Shaping a nanobody against leucine-rich repeat-containing protein 74A-like

The target was leucine-rich repeat-containing protein 74A-like from the Percomorphaceae fishes, possibly a single domain of it. Its site consisted largely of loops, bordered by helices. All structures and binding effects described here were predicted by computer, not measured at the bench.

Target sequence: MLGRSCLEFLDLSWNRLRGASSLFAALKVNSTLKQLLLSHSSLGGTEAKCLSQALTENRTLELLDLSANTMDDEAAGLLSLGLTSNPTLRVLKLVYNPMTNTGALSLLKAALSNKSALENLDISSVFVNEDFVEMLTEARRRRRPALDVQHSAMSFVTRNLTALQVFKESLAERNMSVMDFFKALDKEGSRQVSTADFRKAVKEANLPLDQHQLGWLVRKFDGKCTCRIAYSQFADI

Starting nanobody: QVQLQESGGGLVQAGGSLRLSCAVSGILVSISNNYWYRQAPGKQRELVAIIEPGDSTGYADSAKGRFTISRDNTKNTVYLQMDNLKPEDTAVYYCNAVTAEDQYWGQGTQVTVSS

Modelled complex:
């Protein structure tokens, strides 16, 4: 049915699609459809596999919206297989899907394939790490300056939360208070620790604080910039 | 270790209200994407609501206007207020938290809406 139509635009968003595999089988051979909207359609890994297979063959679809589905990292990986070899898709939207940086990287690598013509990857709700940002930045500088990727950044999000809250919560996961951390570091019992020793201890404990958060936290504890933290004053934080 | 614990489900008559809670430990709800999903028997799991850092929200069409997602950062808890409940809202409701590195799911809480 779809495979032999003149239809250029199809919006099946907000539907619990029965027979999505039939739709994607038809998409595989269709040569007219340019935009397919499937947001809010309860699509997950099974559908991602079928859609990936369709993308491997389809040469006319330019926009695909899969926002607000159940596309996790496994589904993103499956989609990436089809995306890698598709030379005509220009816009892929996957906002509000439960994927992590792993799925985001799979999609980015596929979008950077020599065969891909993708211009916009919208994963604006997905947090990415430094490896993702470095890969995108280098790719935009060298090969794909027009590629637009919308994503969330872990470090930007954490700047809206005090590093103290991150510090306290990470210690609480290990059954430690802030005072316990400082007391363990203060081997001489002087009730002070150097900011250098504090930085080292945070890194050696592998606490989830990036360089900017750690700097802000040091400033919080050593507000007078003495390079010493007199930590007994923080007993009730 | 990260744990998500849903509560507040149960049996309610059509037109009634329930408030689901998702108590989170091990990560901060303020810096993760927090979702509510639901799954009715024999159906695929579907997105109901999302709240992002900075309190931007989104809803499925079936929930819009009736359900409200919210978050209390001091209690590290995500809520789903469900008003004007209908029998088709009967499902197991799951909370989900997604960070850059991992995603986490609760075990679910049953919501049953009788006619």
């Amino acid at each position: 049915m779809l495979g032999r139509s003149c239809l250029e635009f199809l919006d099946l968003s907000w539907n619990r699609l029965r027979g999505a595999s039939s739709l994607f089988a038809a998409l595989k051979v269709n040569s007219t459809l340019k935009q397919l909207l499937l947001s809010h359609s309860s699509l997950g890994g099974t559908e991602a596999k079928c859609l990936s297979q369709a993308l491997t063959e389809n040469r006319t679809l330019e926009l695909l919206d899969l926002s607000a589905n159940t596309m996790d990292d496994e589904a993103a990986g499956l989609l990436s297989l089809g995306l890698t070899s598709n030379p005509t898709l220009r816009v892929l939207k996957l906002v509000y899907n439960p994927m992590t940086n792993t799925g985001a990287l799979s999609l980015l690598k596929a979008a950077l394939s020599n065969k891909s013509a993708l211009e916009n990857l919208d994963i604006s709700s997905v947090f990415v790490n430094e490896d993702f940002v470095e890969m995108l930045t280098e790719a935009r500088r060298r090969r794909r300056p027009a590629l637009d990727v919308q994503h969330s950044a872990m470090s930007f999000v954490t700047r809206n939360l005090t590093a103290l809250q991150v510090f306290k919560e990470s210690l609480a996961e290990r059954n430690m208070s802030v005072m316990d951390f400082f007391k363990a570091l203060d081997k001489e019992g002087s009730r002070q620790v150097s900011t250098a020793d504090f930085r080292k201890a945070v890194k050696e404990a592998n606490l989830p604080l990036d360089q900017h958060q750690l700097g802000w936290l040091v400033r919080k504890f050593d507000g007078k910039c003495t390079c010493r933290i007199a930590y007994s004053q923080f007993a009730d934080i | 270790q990260v744990q998500l614990q849903e509560s507040g489900g149960g049996l309610v008559q059509a037109g009634g209200s329930l408030r689901l809670s998702c108590a989170v430990s091990g990560i901060l709800v303020s810096i993760s994407n927090n979702y509510w999903y639901r799954q009715a028997p024999g159906k695929q799991r579907e997105l109901v609501a999302i709240i992002e850092p900075g309190d931007s929200t989104g809803y499925a069409d079936s929930a819009k206007g009736r359900f409200t997602i919210s978050r209390d950062n001091t209690k590290n808890t995500v809520y789903l207020q469900m008003d004007n409940l209908k029998p088709e809202d009967t499902a197991v409701y799951y909370c989900n938290a997604v960070t850059a590195e991992d995603q986490y799911w609760g075990q679910g809480t049953q919501v049953t809406v009788s006619s």

Residues are numbered sequentially along each chain, not by an antibody scheme. Every substitution was made in the binder and compared with the working design, the best so far.

The first step, p.Ile31Arg, replaced a CDR1 residue that rested against target Thr158. Think of it as a predicted downgrade to binding. No reliable pose emerged, so the cause was uncertain; a long, charged side chain may have been hard to accommodate in this version of the binder.

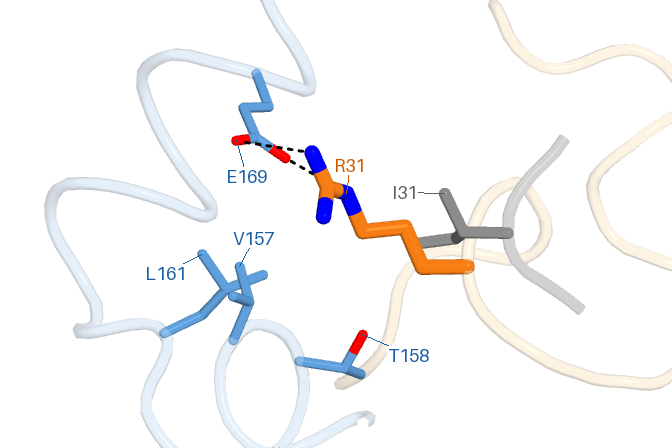
Binder p.Ile31Arg near target Val157, Thr158, Leu161 and Glu169, with the old side chain gray, the new one orange and target residues blue. Only one of the repeated predictions is pictured each time, with dashes for its possible hydrogen bonds; the description keeps to bonds found in a majority of the models.

Next came p.Ala100Gly in CDR3. The alanine lay against target Phe127 and Val128 and shared a backbone hydrogen bond with target Asn101. In the presence of glycine, predicted binding appeared diminished, and the pose became uncertain. Losing the methyl group probably removed packing and loosened the backbone.

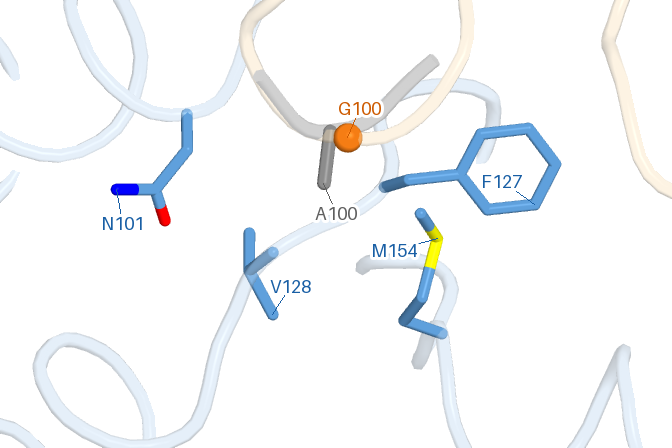
Binder p.Ala100Gly on the earlier pose, with target Asn101, Phe127 and Val128.

The substitution p.Gln103Met changed a CDR3 residue that only grazed target Asp72, Pro98 and Thr100. According to the model, it likely had little effect on binding. Methionine settled against target Asp72 and Pro98, but binder Leu28 lost contact with target Val166, perhaps offsetting the gain. The starting design was retained.

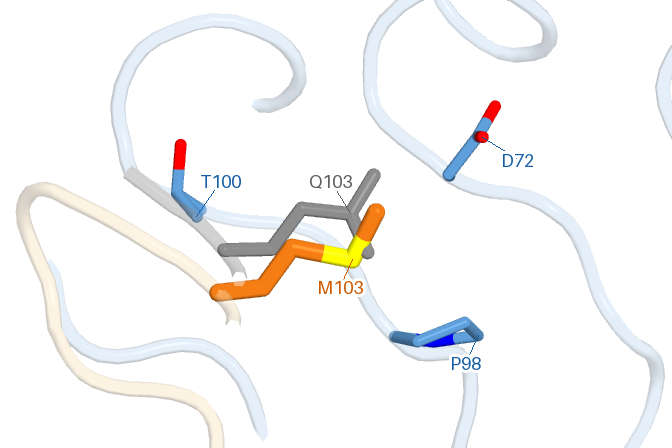
Binder p.Gln103Met with target Asp72, Pro98 and Thr100.

The following step combined p.Ile31Tyr, p.Tyr35Asp, p.Ile50Thr and p.Thr99Ser. Binder Ile31 touched target Thr158, and Thr99 brushed target Thr100 and Phe127. Binder Tyr35 and Ile50 both leaned on target Tyr96, and Tyr35 also hydrogen-bonded to the target's Asn97 backbone. Against the working design, predicted binding was weaker, with no dependable pose. Smaller, polar residues may have left target Tyr96 uncovered, though no substitution could be singled out.

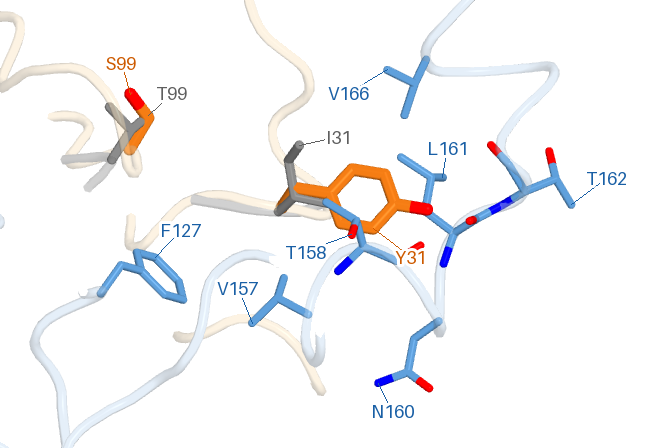
Binder p.Ile31Tyr and p.Thr99Ser on the earlier pose, with target Phe127, Val157 and Thr158.

With p.Gln103Asn, the glutamine skimming target Asp72, Pro98 and Thr100 was shortened by one methylene group. If this was applied, binding was predicted to rise sharply. The asparagine hydrogen-bonded to the backbone of target Pro98. The shorter, less flexible side chain probably held its amide at the right distance, offering a bond that methionine had not. This became the working design.

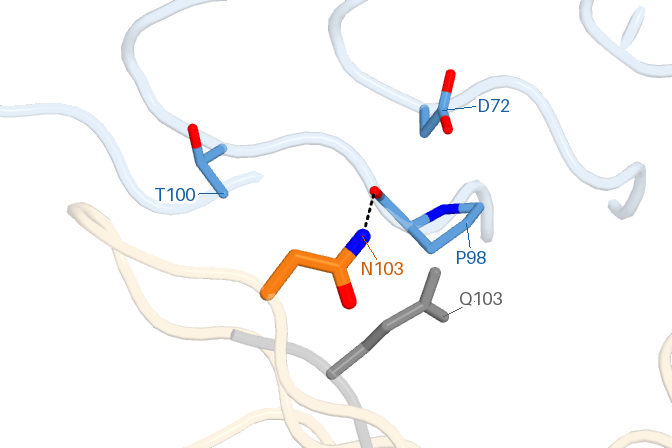
Binder p.Gln103Asn with target Asp72, Pro98 and Thr100.

Then p.Thr99Ser was tried alone, at a CDR3 position in slight contact with target Thr100 and Phe127. It is best thought of as a large downgrade to predicted binding. The complex could not be placed with confidence. Such faint contacts did not explain the loss, although threonine's branch may have steadied this version of the loop.

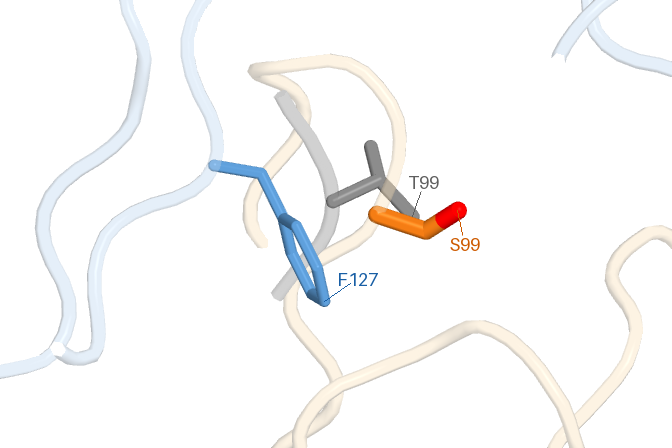
Binder p.Thr99Ser on the earlier pose, with target Phe127.

The next step joined p.Asn33Tyr, p.Pro53Val, p.Ala100Ile and p.Glu101Asn. Binder Asn33, Pro53 and Ala100 all touched target Phe127, with Asn33 and Ala100 also bonding to the backbones of target Ser125 and Asn101, respectively. Binder Glu101 formed a salt bridge with target Arg159 and contacted His212. With these substitutions present, modelled binding appeared greatly diminished, and no convincing pose remained. Together, the larger residues may have crowded target Phe127.

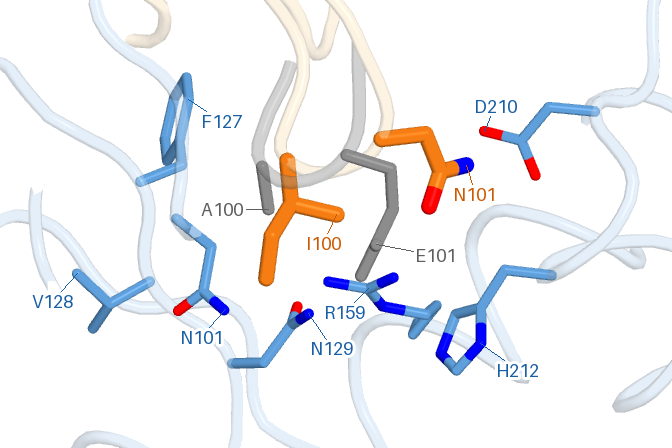
Binder p.Ala100Ile and p.Glu101Asn on the earlier pose, with target Asn101, Phe127 and Arg159.

In CDR1, p.Ser32Tyr replaced a small residue at the fringe of target Phe127. From what the model said, it likely weakened binding severely. The pose was unresolved, plausibly because there was too little room for an aromatic ring.

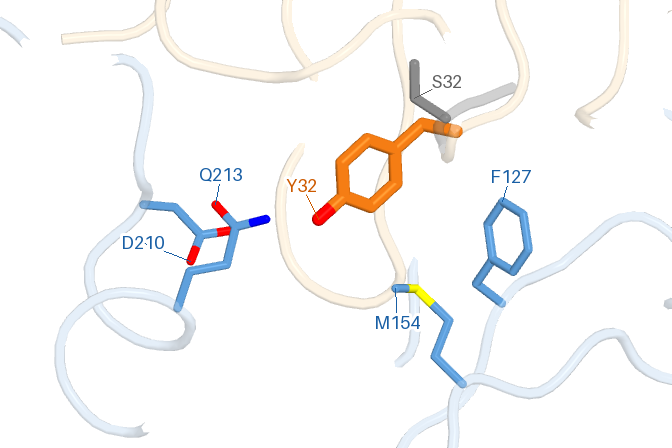
Binder p.Ser32Tyr on the earlier pose, with target Phe127, Met154, Asp210 and Gln213.

Another step brought together p.Leu28Thr, p.Asn33Leu, p.Ala100Thr and p.Asn103Phe. Binder Leu28 touched target Val166, and Asn33 and Ala100 flanked target Phe127. Binder Asn33, Ala100 and Asn103 bonded to the target backbone at Ser125, Asn101 and Pro98, respectively. Relative to the working design, computed binding was much weaker, without a trustworthy pose. Leucine and phenylalanine side chains cannot replace an amide's hydrogen bonds, a possible but unisolated cause.

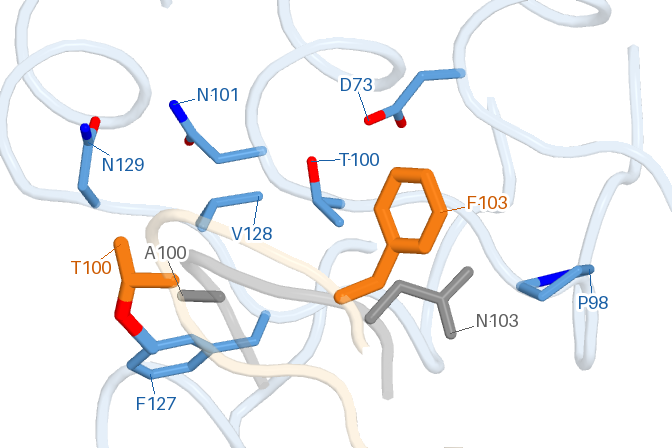
Binder p.Ala100Thr and p.Asn103Phe with target Pro98, Asn101 and Phe127.

The substitutions p.Ile27Val, p.Tyr35Glu, p.Glu52Ser and p.Asp102Tyr followed. Binder Ile27 grazed target Pro208, Tyr35 and Glu52 lay against target Tyr96, and Asp102 sat near the like-charged target Asp210. If all four were applied, binding was expected to fall steeply. No pose was credible. As before, an acid in place of binder Tyr35 may have cost aromatic packing and the bond to target Asn97, but other changes accompanied it both times.

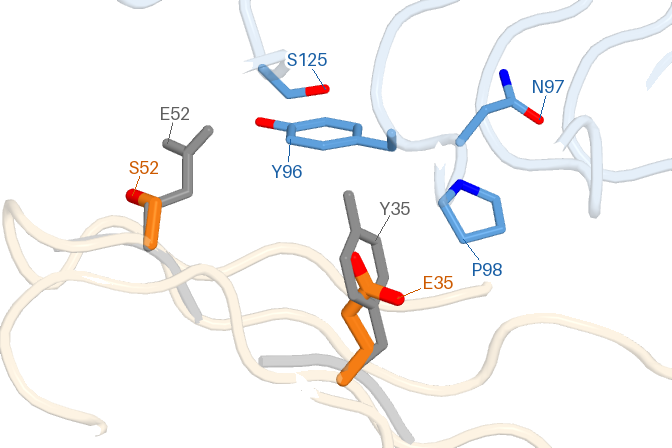
Binder p.Tyr35Glu and p.Glu52Ser on the earlier pose, with target Tyr96, Asn97 and Pro98.

The next combination was p.Ile31Arg, p.Thr99Ser, p.Ala100Thr and p.Asp102Asn. Binder Ile31 now rested on target Thr162, Thr99 and Ala100 still adjoined target Phe127, and Asp102 remained near target Asp210. Think of this set as a predicted upgrade to binding. Binder Arg31 formed a salt bridge with target Glu169, while Ser99 stayed peripheral. Binder Thr100 kept its backbone bond and extended its packing to target Asn101 and Asn129, and neutral Asn102 removed the like-charge pairing. These gains apparently outweighed losing the contacts of binder Leu28 with target Val166 and binder Glu101 with target Arg159. Since p.Ile31Arg and p.Thr99Ser had each fared poorly alone, their effects seemed to depend on context. All four were carried forward, with none individually credited.

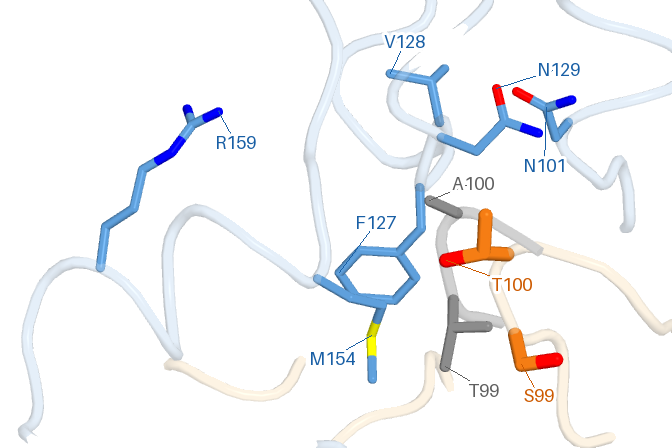
Binder p.Ala100Thr and p.Thr99Ser with target Asn101, Phe127, Val128 and Asn129.

Then came p.Leu28His, p.Pro53Leu, p.Val98Leu and p.Glu101Arg. Binder Leu28 now touched target Ser170 and Pro208, Pro53 met target Phe127, Val98 lay on target Pro98 and Thr100, and Glu101 hydrogen-bonded to target Asn129. In their presence, predicted binding appeared much reduced, and the pose was no longer secure. Added bulk or a positive charge near target Arg159 could have contributed.

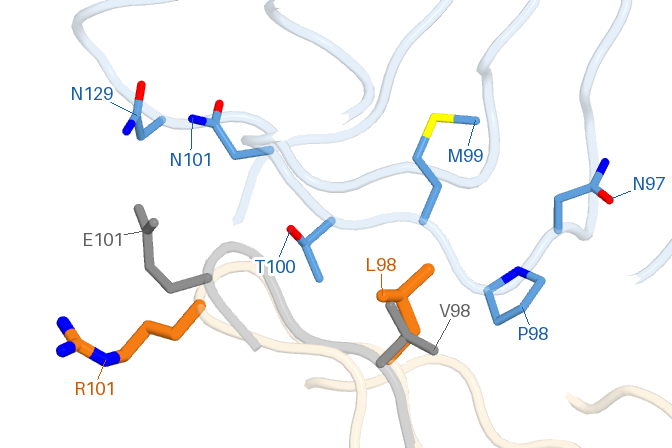
Binder p.Val98Leu and p.Glu101Arg on the earlier pose, with target Pro98, Thr100 and Asn129.

The substitution p.Gly26Gln added a side chain to a CDR1 residue that scarcely reached target Asn206. The model indicated that it likely enhanced binding. The pose shifted, leaving the glutamine only lightly touching target Leu161, Thr162, Ala163 and Trp216. Its neighbors gained more: binder Ile27 packed against target Asn160, and binder Leu28 made a backbone hydrogen bond to that residue and met target His212. The benefit was probably indirect, arising from a reseated CDR1. The substitution was kept.

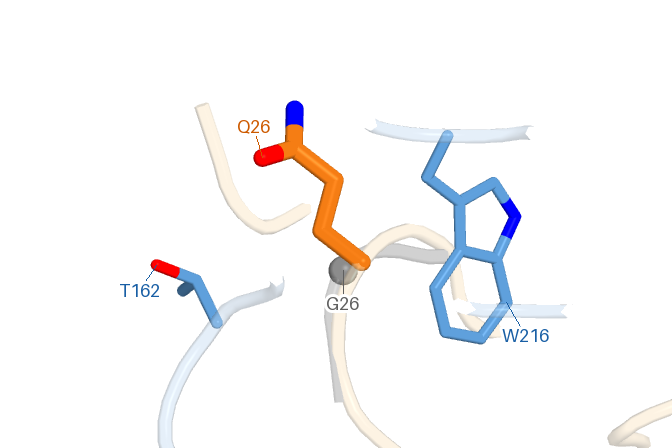
Binder p.Gly26Gln with target Thr162 and Trp216, the old binder laid onto the new pose.

In CDR2, p.Pro53Asp replaced the proline resting on target Phe127. Compared with the working design, predicted binding was far weaker. Aspartate still touched the ring, but the pose moved. Binder Ile27 and Leu28 lost their contacts with target Asn160, and binder Arg31 exchanged target Val157 for Phe156. A carboxylate suits an aromatic face poorly, and proline's rigidity may also have mattered, since the sets containing valine or leucine here had lost ground too.

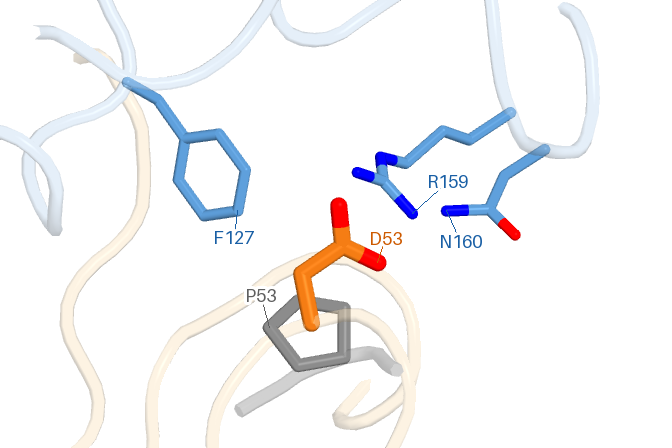
Binder p.Pro53Asp with target Phe127, Arg159 and Asn160.

The best design overall carried p.Gly26Gln, p.Ile31Arg, p.Thr99Ser, p.Ala100Thr, p.Asp102Asn and p.Gln103Asn. Its interface was modelled with confidence, and it was predicted to bind far better than the starting nanobody.

Final nanobody: QVQLQESGGGLVQAGGSLRLSCAVSQILVSRSNNYWYRQAPGKQRELVAIIEPGDSTGYADSAKGRFTISRDNTKNTVYLQMDNLKPEDTAVYYCNAVSTENNYWGQGTQVTVSS

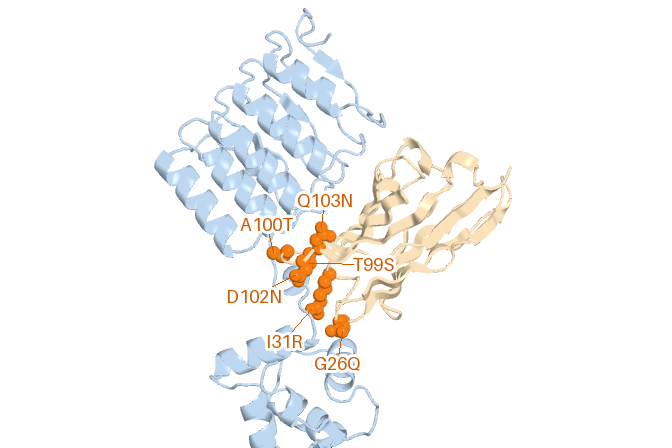
The final complex, with the target pale blue, the binder pale orange and the changed side chains as orange spheres.

In sum, the predictions favored close packing around target Tyr96, Pro98 and Phe127, supported by hydrogen bonds to the target backbone. Binder Tyr35 and Ile50 covered target Tyr96, while binder Val98 and the framework's Tyr37 and Trp105 met target Pro98. A short amide at binder position 103 bonded to that proline's backbone. Around target Phe127, the preferred binder residues were compact: Ser32, Asn33, Pro53 and Thr100, the last also hydrogen-bonding to target Asn101 and Thr158. Glutamine at binder position 26 appeared to help the hydrophobic Ile27 and Leu28 settle near target Asn160. Binder Arg31 and Ser99 were favored only in combination with other changes, and Arg31 ended up against target Val157 and Asn160 without its salt bridge. The predictions argued against tyrosine at binder position 32, aspartate at 53 and glycine at 100, and more tentatively against acids at 35 and 102.